The target was a zinc-ribbon domain containing protein from Burkholderiales.

Target sequence: MSTLIDRTKWSDASRRSSGHYDAQATEYEGIRCQCRKCTRSFVFSAEEQKTTYEVEKRFVWYLPKYCKECIDGD

Starting antibody Fv, numbered sequentially along each chain: VH: EVQLLESGGGLVQPGGSLRLSCAASGFTFKKSAMSWVRQAPGKGLEWVSAISQLGGNIYYADSVKGRFTISRDNSKNTLYLQMNSLRAEDTAVYYCAKDTFRLRILDFWGQGTLVTVSS VL: DIVMTQSPDSLAVSLGERATINCKSSQSLYFEYNDDNALAWYQQKPGQPPKLLIYWADLRASGVPDRFSGSGSGTDFTLTISSLQAEDVAVYYCQQSLTRPYTFGQGTKVEIK

Predicted structure:
């Protein structure tokens, strides 16, 4: 699965925003997050980011608050 | 172990220039944004400038915009701050800090280098 | 710019007692995209650089002892040291990271009584 950033598939709001990804970056990179429920560290993977920002069109500053084991109710 | 070591501070006259360096080790430098933060003697902390991982995004505090230039050399794991047109109010200890832009935190700081601007 | 105001400016606390530091921002620090507050706390011991303690108002950074906790939301935030130790003598700074330029409070000096 490609982890290349396709900024043309970001939401309009995400394309207008700045400061979250380096403007010259070509690939998503996993980021270590802390779960708000269990406090354990987890990774928001490059693949998950691509789906989240390019397919689901979530705003590019979005980061998950919970690990998969501790997902908050929908 | 993350280590950040600033150098290049010293005494300079108003209107002069200095170039600060920050040598980084213990993490993948090219994957991390970096910031400069300063602290005037006996005073609090003031954020000065930040640069993203590849230099695609650069930010300055209004107090230094147009006079200071942040840069990085990822092949040397080194962060720079070129300071021109120095003023007395630029006198401070200058820290480099590892800046996690996505989390908006400054999670590791160097020991600092003192810049003194006086006649 | 977002102004950060701490209180008190200095605080003397007996060993083992609770220390409480307040921080107020001139604007809400609520970051809707993550439903959190863009507020961090730093410790600066004499002769040392700052060290991150708390981020997003209430998350302890790695290696920070459990006696340090953060709370608050919007414009009002608190750092609590539940049982002050000798090594906790320092100046404590709050910092907003909602918008650039990032800004710090003026600092609160904590001493042993």
């Amino acid at each position: 699965m490609s982890t290349l950033i396709d900024r043309t598939k970001w939401s309009d709001a995400s394309r207008r925003s700045s400061g979250h990804y380096d403007a010259q970056a070509t690939e998503y990179e996993g980021i270590r997050c802390q779960c708000r429920k269990c406090t354990r560290s987890f990774v928001f993977s490059a693949e998950e980011q691509k789906t989240t920002y390019e397919v689901e069109k979530r705003f590019v500053w979005y980061l998950p608050k919970y690990c998969k084991e501790c997902i908050d109710g929908d | 172990e993350v280590q950040l070591l600033e150098s290049g501070g010293g005494l300079v006259q108003p209107g002069g220039s200095l170039r600060l360096s920050c040598a980084a080790s213990g993490f993948t430098f090219k994957k991390s944004a970096m910031s400069w933060v300063r602290q005037a003697p006996g005073k609090g902390l003031e954020w000065v400038s930040a640069i993203s991982q590849l230099g695609g995004n650069i930010y300055y505090a209004d107090s230094v915009k147009g006079r200071f230039t942040i840069s990085r050399d990822n092949s040397k794991n080194t962060l720079y701050l070129q300071m021109n047109s120095l003023r007395a109010e630029d006198t401070a200890v200058y820290y480099c800090a590892k800046d996690t832009f996505r989390l908006r935190i400054l999670d590791f700081w160097g020991q600092g280098t003192l810049v003194t601007v006086s006649s | 710019d977002i102004v950060m105001t701490q209180s008190p400016d200095s605080l003397a606390v007996s060993l083992g007692e609770r220390a409480t530091i307040n921080c107020k921002s001139s604007q809400s620090l609520y970051f809707e995209y993550n439903d959190d507050n863009a507020l961090a706390w730093y410790q600066q011991k004499p002769g040392q650089p700052p060290k991150l303690l708390i981020y997003w108002a209430d998350l302890r950074a790695s290696g920070v002892p459990d006696r340090f906790s953060g709370s608050g939301s919007g414009t009002d935030f608190t750092l609590t040291i539940s049982s002050l130790q000798a090594e906790d003598v320092a100046v404590y700074y709050c910092q907003q990271s909602l918008t650039r330029p990032y800004t710090f409070g003026q600092g609160t000096k904590v001493e042993i009584k």

All structures and binding effects described here were predicted by computation, not measured.

## Mutant 1: VH L54F + VL L98Y

VH L54, in CDR-H2, lay against target D22 and Q24 and hydrogen-bonded to D22 through its backbone. VL L98, in CDR-L3, had no lasting contact with the target. The pair was computed to be favorable and became the parent.

VH F54 kept the leucine's contacts and also reached target A25, while VL Y98 only grazed target W61. VL N34 stopped packing against target L63. The broader ring at VH 54 may have covered the target loop better, though neither edit was tested alone.

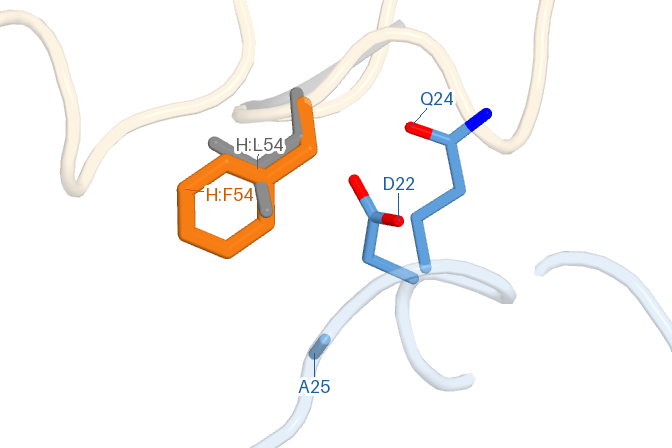
VH L54F beside target D22, Q24 and A25, with the old side chain in gray, the new one in orange and target residues in blue. In every panel, a dashed line is a polar contact in that particular model; only those that persist from model to model count as bonds in the text.

## Mutant 2: VH S52N + VL F31V

VH S52, in CDR-H2, packed against target D22 and hydrogen-bonded to it. VL F31, in CDR-L1, rested on target W61. This mutant came out far behind the parent in the prediction.

VH N52 hardly reached D22, and VL V31 lost hold of the target. Hydrogen bonds from the VH Q53 and F54 backbones to D22, and from VH N57 to target A23, also disappeared. New contacts by VH K31 and VL Y33 did not compensate. A disturbed CDR-H2, the lost aromatic contact, or both could have been responsible.

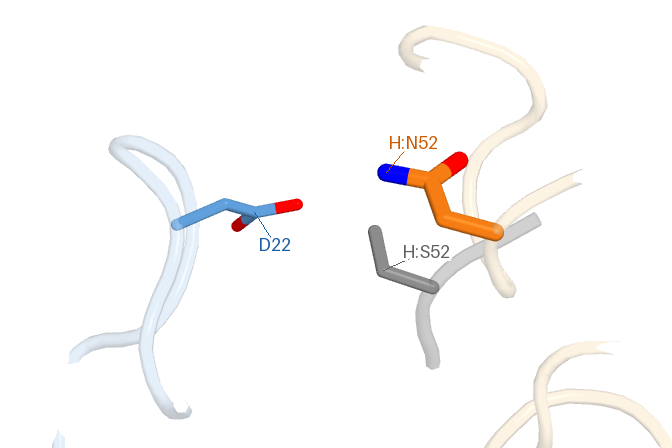
VH S52N beside target D22.

## Mutant 3: VH F54I + VH N57F

VH F54 covered target D22, Q24 and A25, and nearby VH N57 hydrogen-bonded to the backbone of target A23. Together, the edits were expected to hurt binding.

VH I54 no longer reached A25. VH F57 lay against target G19, D22 and A23, but its side chain could not form a hydrogen bond. VH Y59 also lost its bond to the G19 backbone, and VL F31 left target W61. The added nonpolar surface apparently did not repay these losses.

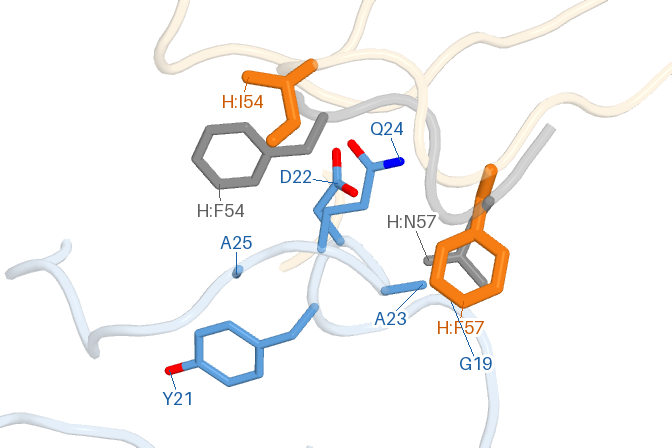
VH N57F and F54I with target G19, Y21, D22, A23, Q24 and A25.

## Mutant 4: VH K31Y + VH Q53Y

VH K31, in CDR-H1, sat against target E29, while VH Q53 touched target D22 and bonded to it through its backbone. The prediction put the double tyrosine mutant behind the parent.

Both tyrosines kept the old contacts, and VL D58 lost its salt bridge to target R36. Removing a positive charge beside E29 may have cost something, but the contacts offered no clear explanation.

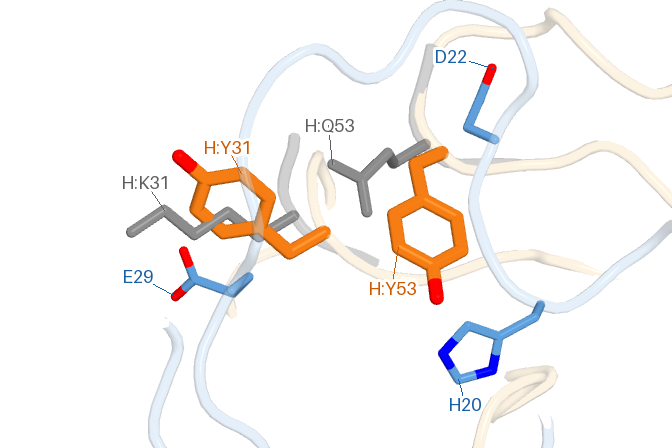
VH Q53Y and K31Y with target H20, D22 and E29.

## Mutant 5: VH F54Y

This edit added a hydroxyl to the ring that lay over target D22, Q24 and A25. It was computed to be about neutral, so the parent kept F54.

VH Y54 gained a hydrogen bond to target E29 and stayed on D22 and A25, but no longer packed against Q24. An exposed glutamate already bonds well to water, which may be why the new bond brought no net gain.

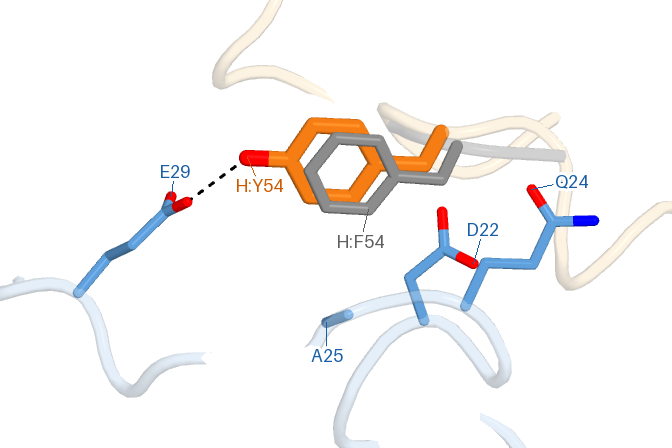
VH F54Y with target D22, Q24, A25 and E29.

## Mutant 6: VL Y33R + VL D36P

In CDR-L1, VL Y33 packed against target F59, and VL D36 formed a salt bridge with target R36. Replacing both was computed to be unfavorable.

VL R33 only brushed target R58, and VL P36 made marginal contact with target R36 and K65. VL D35 lost its salt bridge to K65, and VL N34 left target Y62, although VH R102 and VL W56 gained hydrogen bonds. Making this loop more positive probably suited the basic target surface poorly, and proline may also have altered its shape.

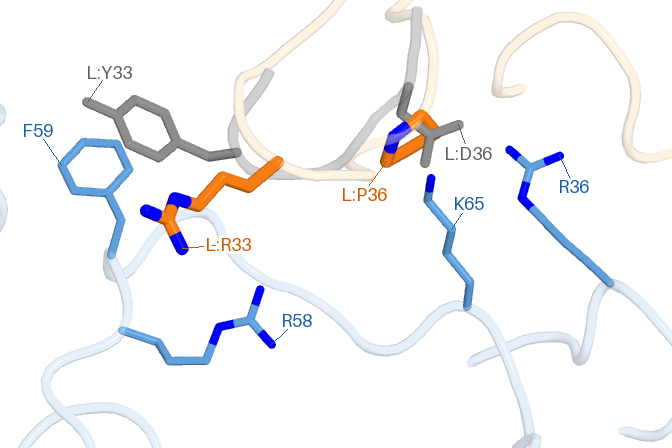
VL D36P and Y33R with target R36, R58, F59 and K65.

## Mutant 7: VL D36S + VL R100Q

VL D36 was paired with the charge of target R36, whereas VL R100, in CDR-L3, just skimmed target G19. These edits were expected to hurt, and neither was kept.

VL S36 still hydrogen-bonded to R36, but VL Q100 had no persistent contact. Hydrogen bonds between VL D35 and target K65 and between VH Y59 and G19 were lost. Both mutants that removed VL D36 had now fallen behind, which suggested a role for its charge, although each carried a second edit.

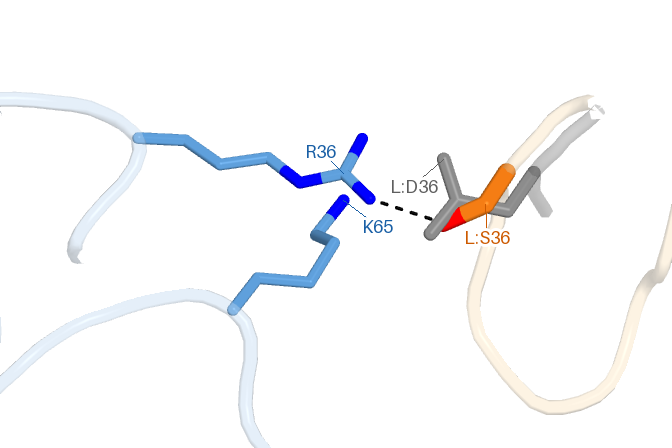
VL D36S with target R36 and K65.

## Mutant 8: VH S52Y

The small side chain of VH S52 touched target D22 and hydrogen-bonded to it. Tyrosine here came out ahead in the prediction, and this mutant became the parent.

VH Y52 packed along target G19, Y21 and D22 and bonded to the G19 backbone, while VH Y59 gave up its own bond to that backbone. The serine's bond to D22 was therefore dispensable. The long ring probably helped by covering more of the target loop while still offering a hydroxyl, a reach that asparagine had lacked.

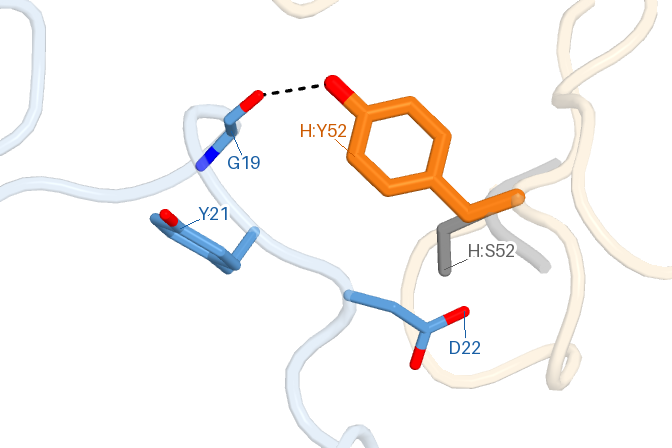
VH S52Y with target G19, Y21 and D22.

## Mutant 9: VH N57G

This edit removed the side chain of VH N57, which hydrogen-bonded to the backbone of target A23. The computed effect was unfavorable.

VH G57 made no stable contact. The VH Q53 and G55 backbones lost their bonds to target D22, and VH Y52 slipped off target Y21. The asparagine seemed to help hold CDR-H2 in place, consistent with the setback in the mutant carrying VH N57F.

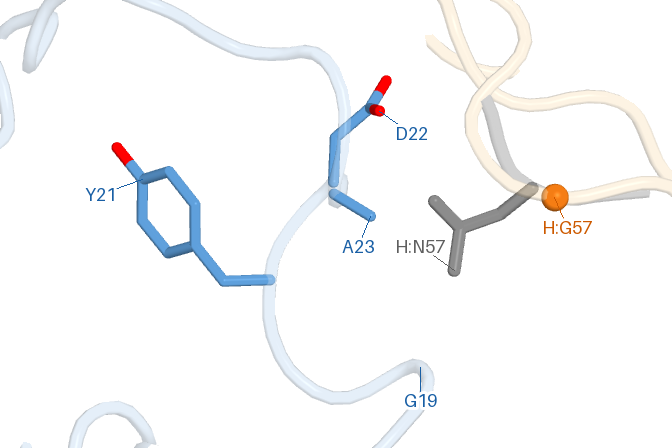
VH N57G with target G19, Y21, D22 and A23.

## Mutant 10: VL R60Y

VL R60, in CDR-L2, hydrogen-bonded to target Q34 through its backbone. The mutant came out level in the prediction, leaving the parent unchanged.

VL Y60 was only in faint contact with Q34, and VL L59 shifted its packing from Q34 to target R36. The side chain at this peripheral position appeared to matter little.

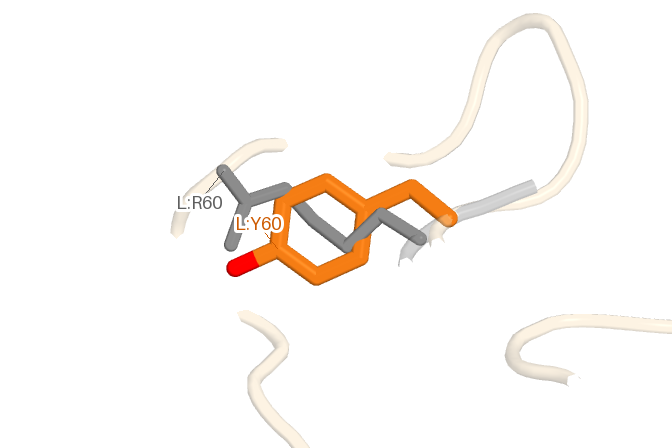
VL R60Y, with no target residue near enough to be drawn.

## Mutant 11: VH R104K

VH R104, in CDR-H3, lay against target W61. Lysine was expected neither to help nor to hurt, and was not adopted.

VH K104 packed against the same tryptophan, probably because either long, positive side chain can lie along an aromatic ring. VL W56 left target L63, VL D58 lost its salt bridge to target R36, and VL L59 gained contact with R36, all without a net predicted effect.

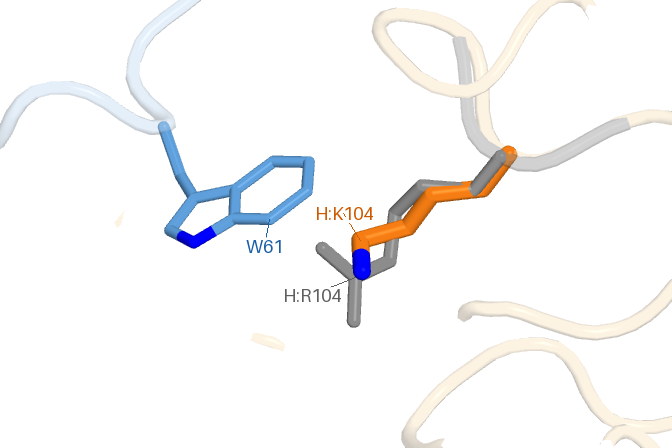
VH R104K beside target W61.

## Mutant 12: VH G56A

VH G56 was among the CDR-H2 residues whose backbones hydrogen-bonded to target D22. Adding a methyl group made little computed difference, and the parent retained glycine.

VH A56 kept that bond and touched target A23 and Q24, while VH Q53 lost its backbone bond to D22. The small gain and loss may have offset each other.

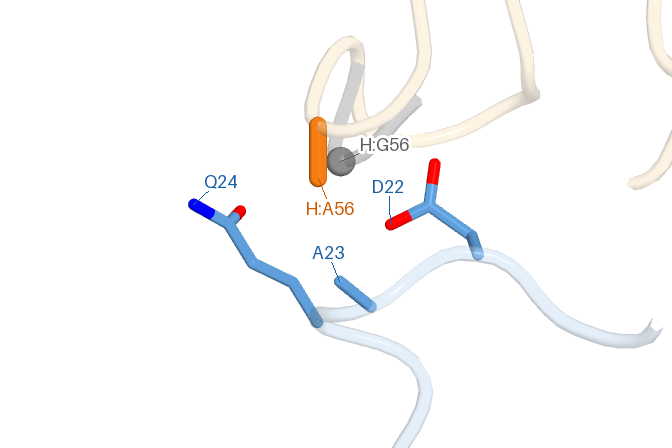
VH G56A with target D22, A23 and Q24.

## Mutant 13: VH G56L

The same glycine, with its backbone bond to target D22, was next replaced by leucine. This was computed to be strongly unfavorable.

VH L56 touched target Q24 but no longer bonded to D22. The VH Q53 and F54 backbones lost their D22 bonds too, and VH Y52 left target Y21. The site apparently had room for a methyl group, whereas a bulky side chain forced the loop away from the aspartate.

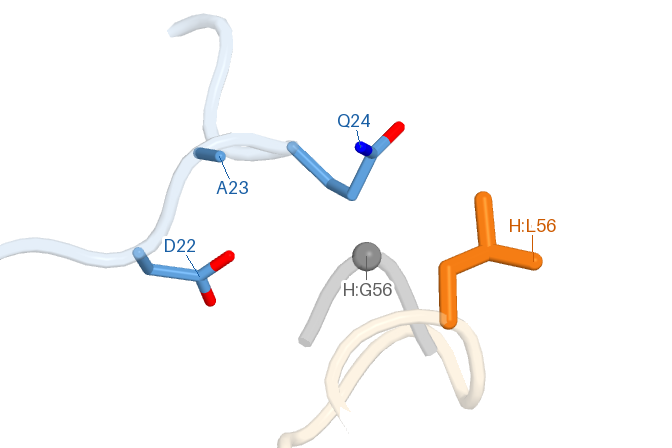
VH G56L with target D22, A23 and Q24.

## Mutant 14: VH F54Y

VH F54, lying on target D22, Q24 and A25, was again changed to tyrosine, now in a parent carrying VH Y52. The prediction showed no appreciable change, and F54 stayed.

This time VH Y54 preserved all the phenylalanine's contacts while bonding to target E29. That strengthened the inference that the exposed hydrogen bond added little.

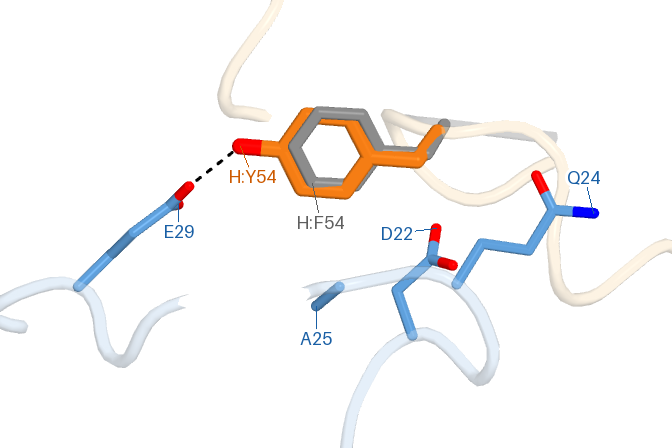
VH F54Y with target D22, Q24, A25 and E29.

## Mutant 15: VH F101Y + VH L103F

In CDR-H3, VH F101 packed against target H20 and Y21, and VH L103 against target I31. The pair was expected to help binding and was carried forward.

VH Y101 kept the same partners, while VH F103 extended from I31 to target C33 and L63. VH R102 also gained contact with L63, and VL L59 left target Q34. Fuller coverage of this hydrophobic patch was a plausible cause, although the two edits were never separated.

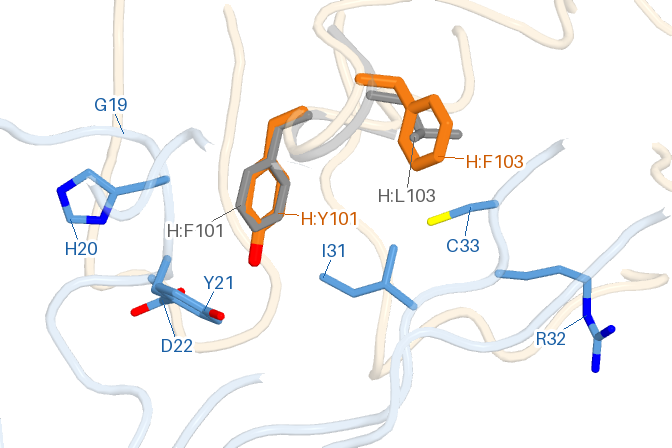
VH F101Y and L103F with target G19, H20, Y21, D22, I31, R32 and C33.

## The resulting design

Mutant 15 was the best design overall, carrying VH S52Y + L54F + F101Y + L103F and VL L98Y. It came out far ahead of the starting Fv in the prediction, with a confidently modelled interface.

Final sequence: VH: EVQLLESGGGLVQPGGSLRLSCAASGFTFKKSAMSWVRQAPGKGLEWVSAIYQFGGNIYYADSVKGRFTISRDNSKNTLYLQMNSLRAEDTAVYYCAKDTYRFRILDFWGQGTLVTVSS VL: DIVMTQSPDSLAVSLGERATINCKSSQSLYFEYNDDNALAWYQQKPGQPPKLLIYWADLRASGVPDRFSGSGSGTDFTLTISSLQAEDVAVYYCQQSYTRPYTFGQGTKVEIK

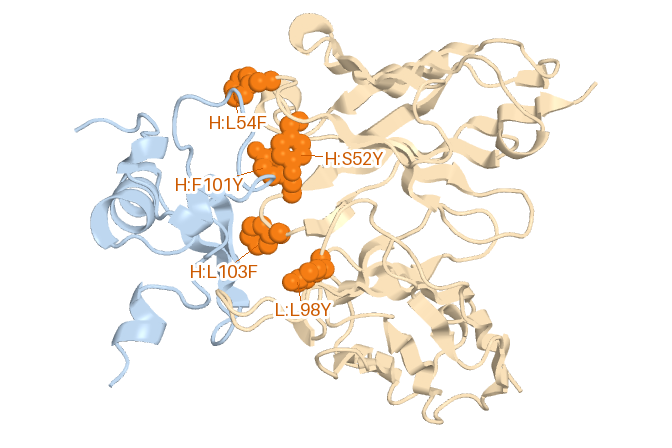
The final complex, with the target in pale blue, the binder in pale orange and side chains that differ from the start as orange spheres.

## What the predictions favored

On the target loop from G19 to A25, the predictions favored a CDR-H2 whose backbone wrapped closely around D22. This went with tyrosine at VH 52, phenylalanine or tyrosine at VH 54, glycine or alanine at VH 56, and asparagine at VH 57 to bond to the target A23 backbone.

In CDR-H3, the favored design set aromatic rings at VH 101, against target H20 and Y21, and at VH 103, against target I31, C33 and L63. Between them, the unedited VH R102 hydrogen-bonded to target H20, Y21, Y53 and V60. Either arginine or lysine served at VH 104 beside target W61.

The preferred VL kept aromatics at 31 and 33 against target W61 and F59, and aspartates near target R36 and K65. That evidence came from paired edits, and in the final model the salt bridge to R36 came from VL D58 rather than VL D36.

The predictions argued against bulk at VH 56, removing the VH N57 side chain, and stripping aromatic or acidic residues from CDR-L1. Both of the largest setbacks broke backbone hydrogen bonds around target D22, while an extra hydrogen bond to target E29 brought no computed benefit.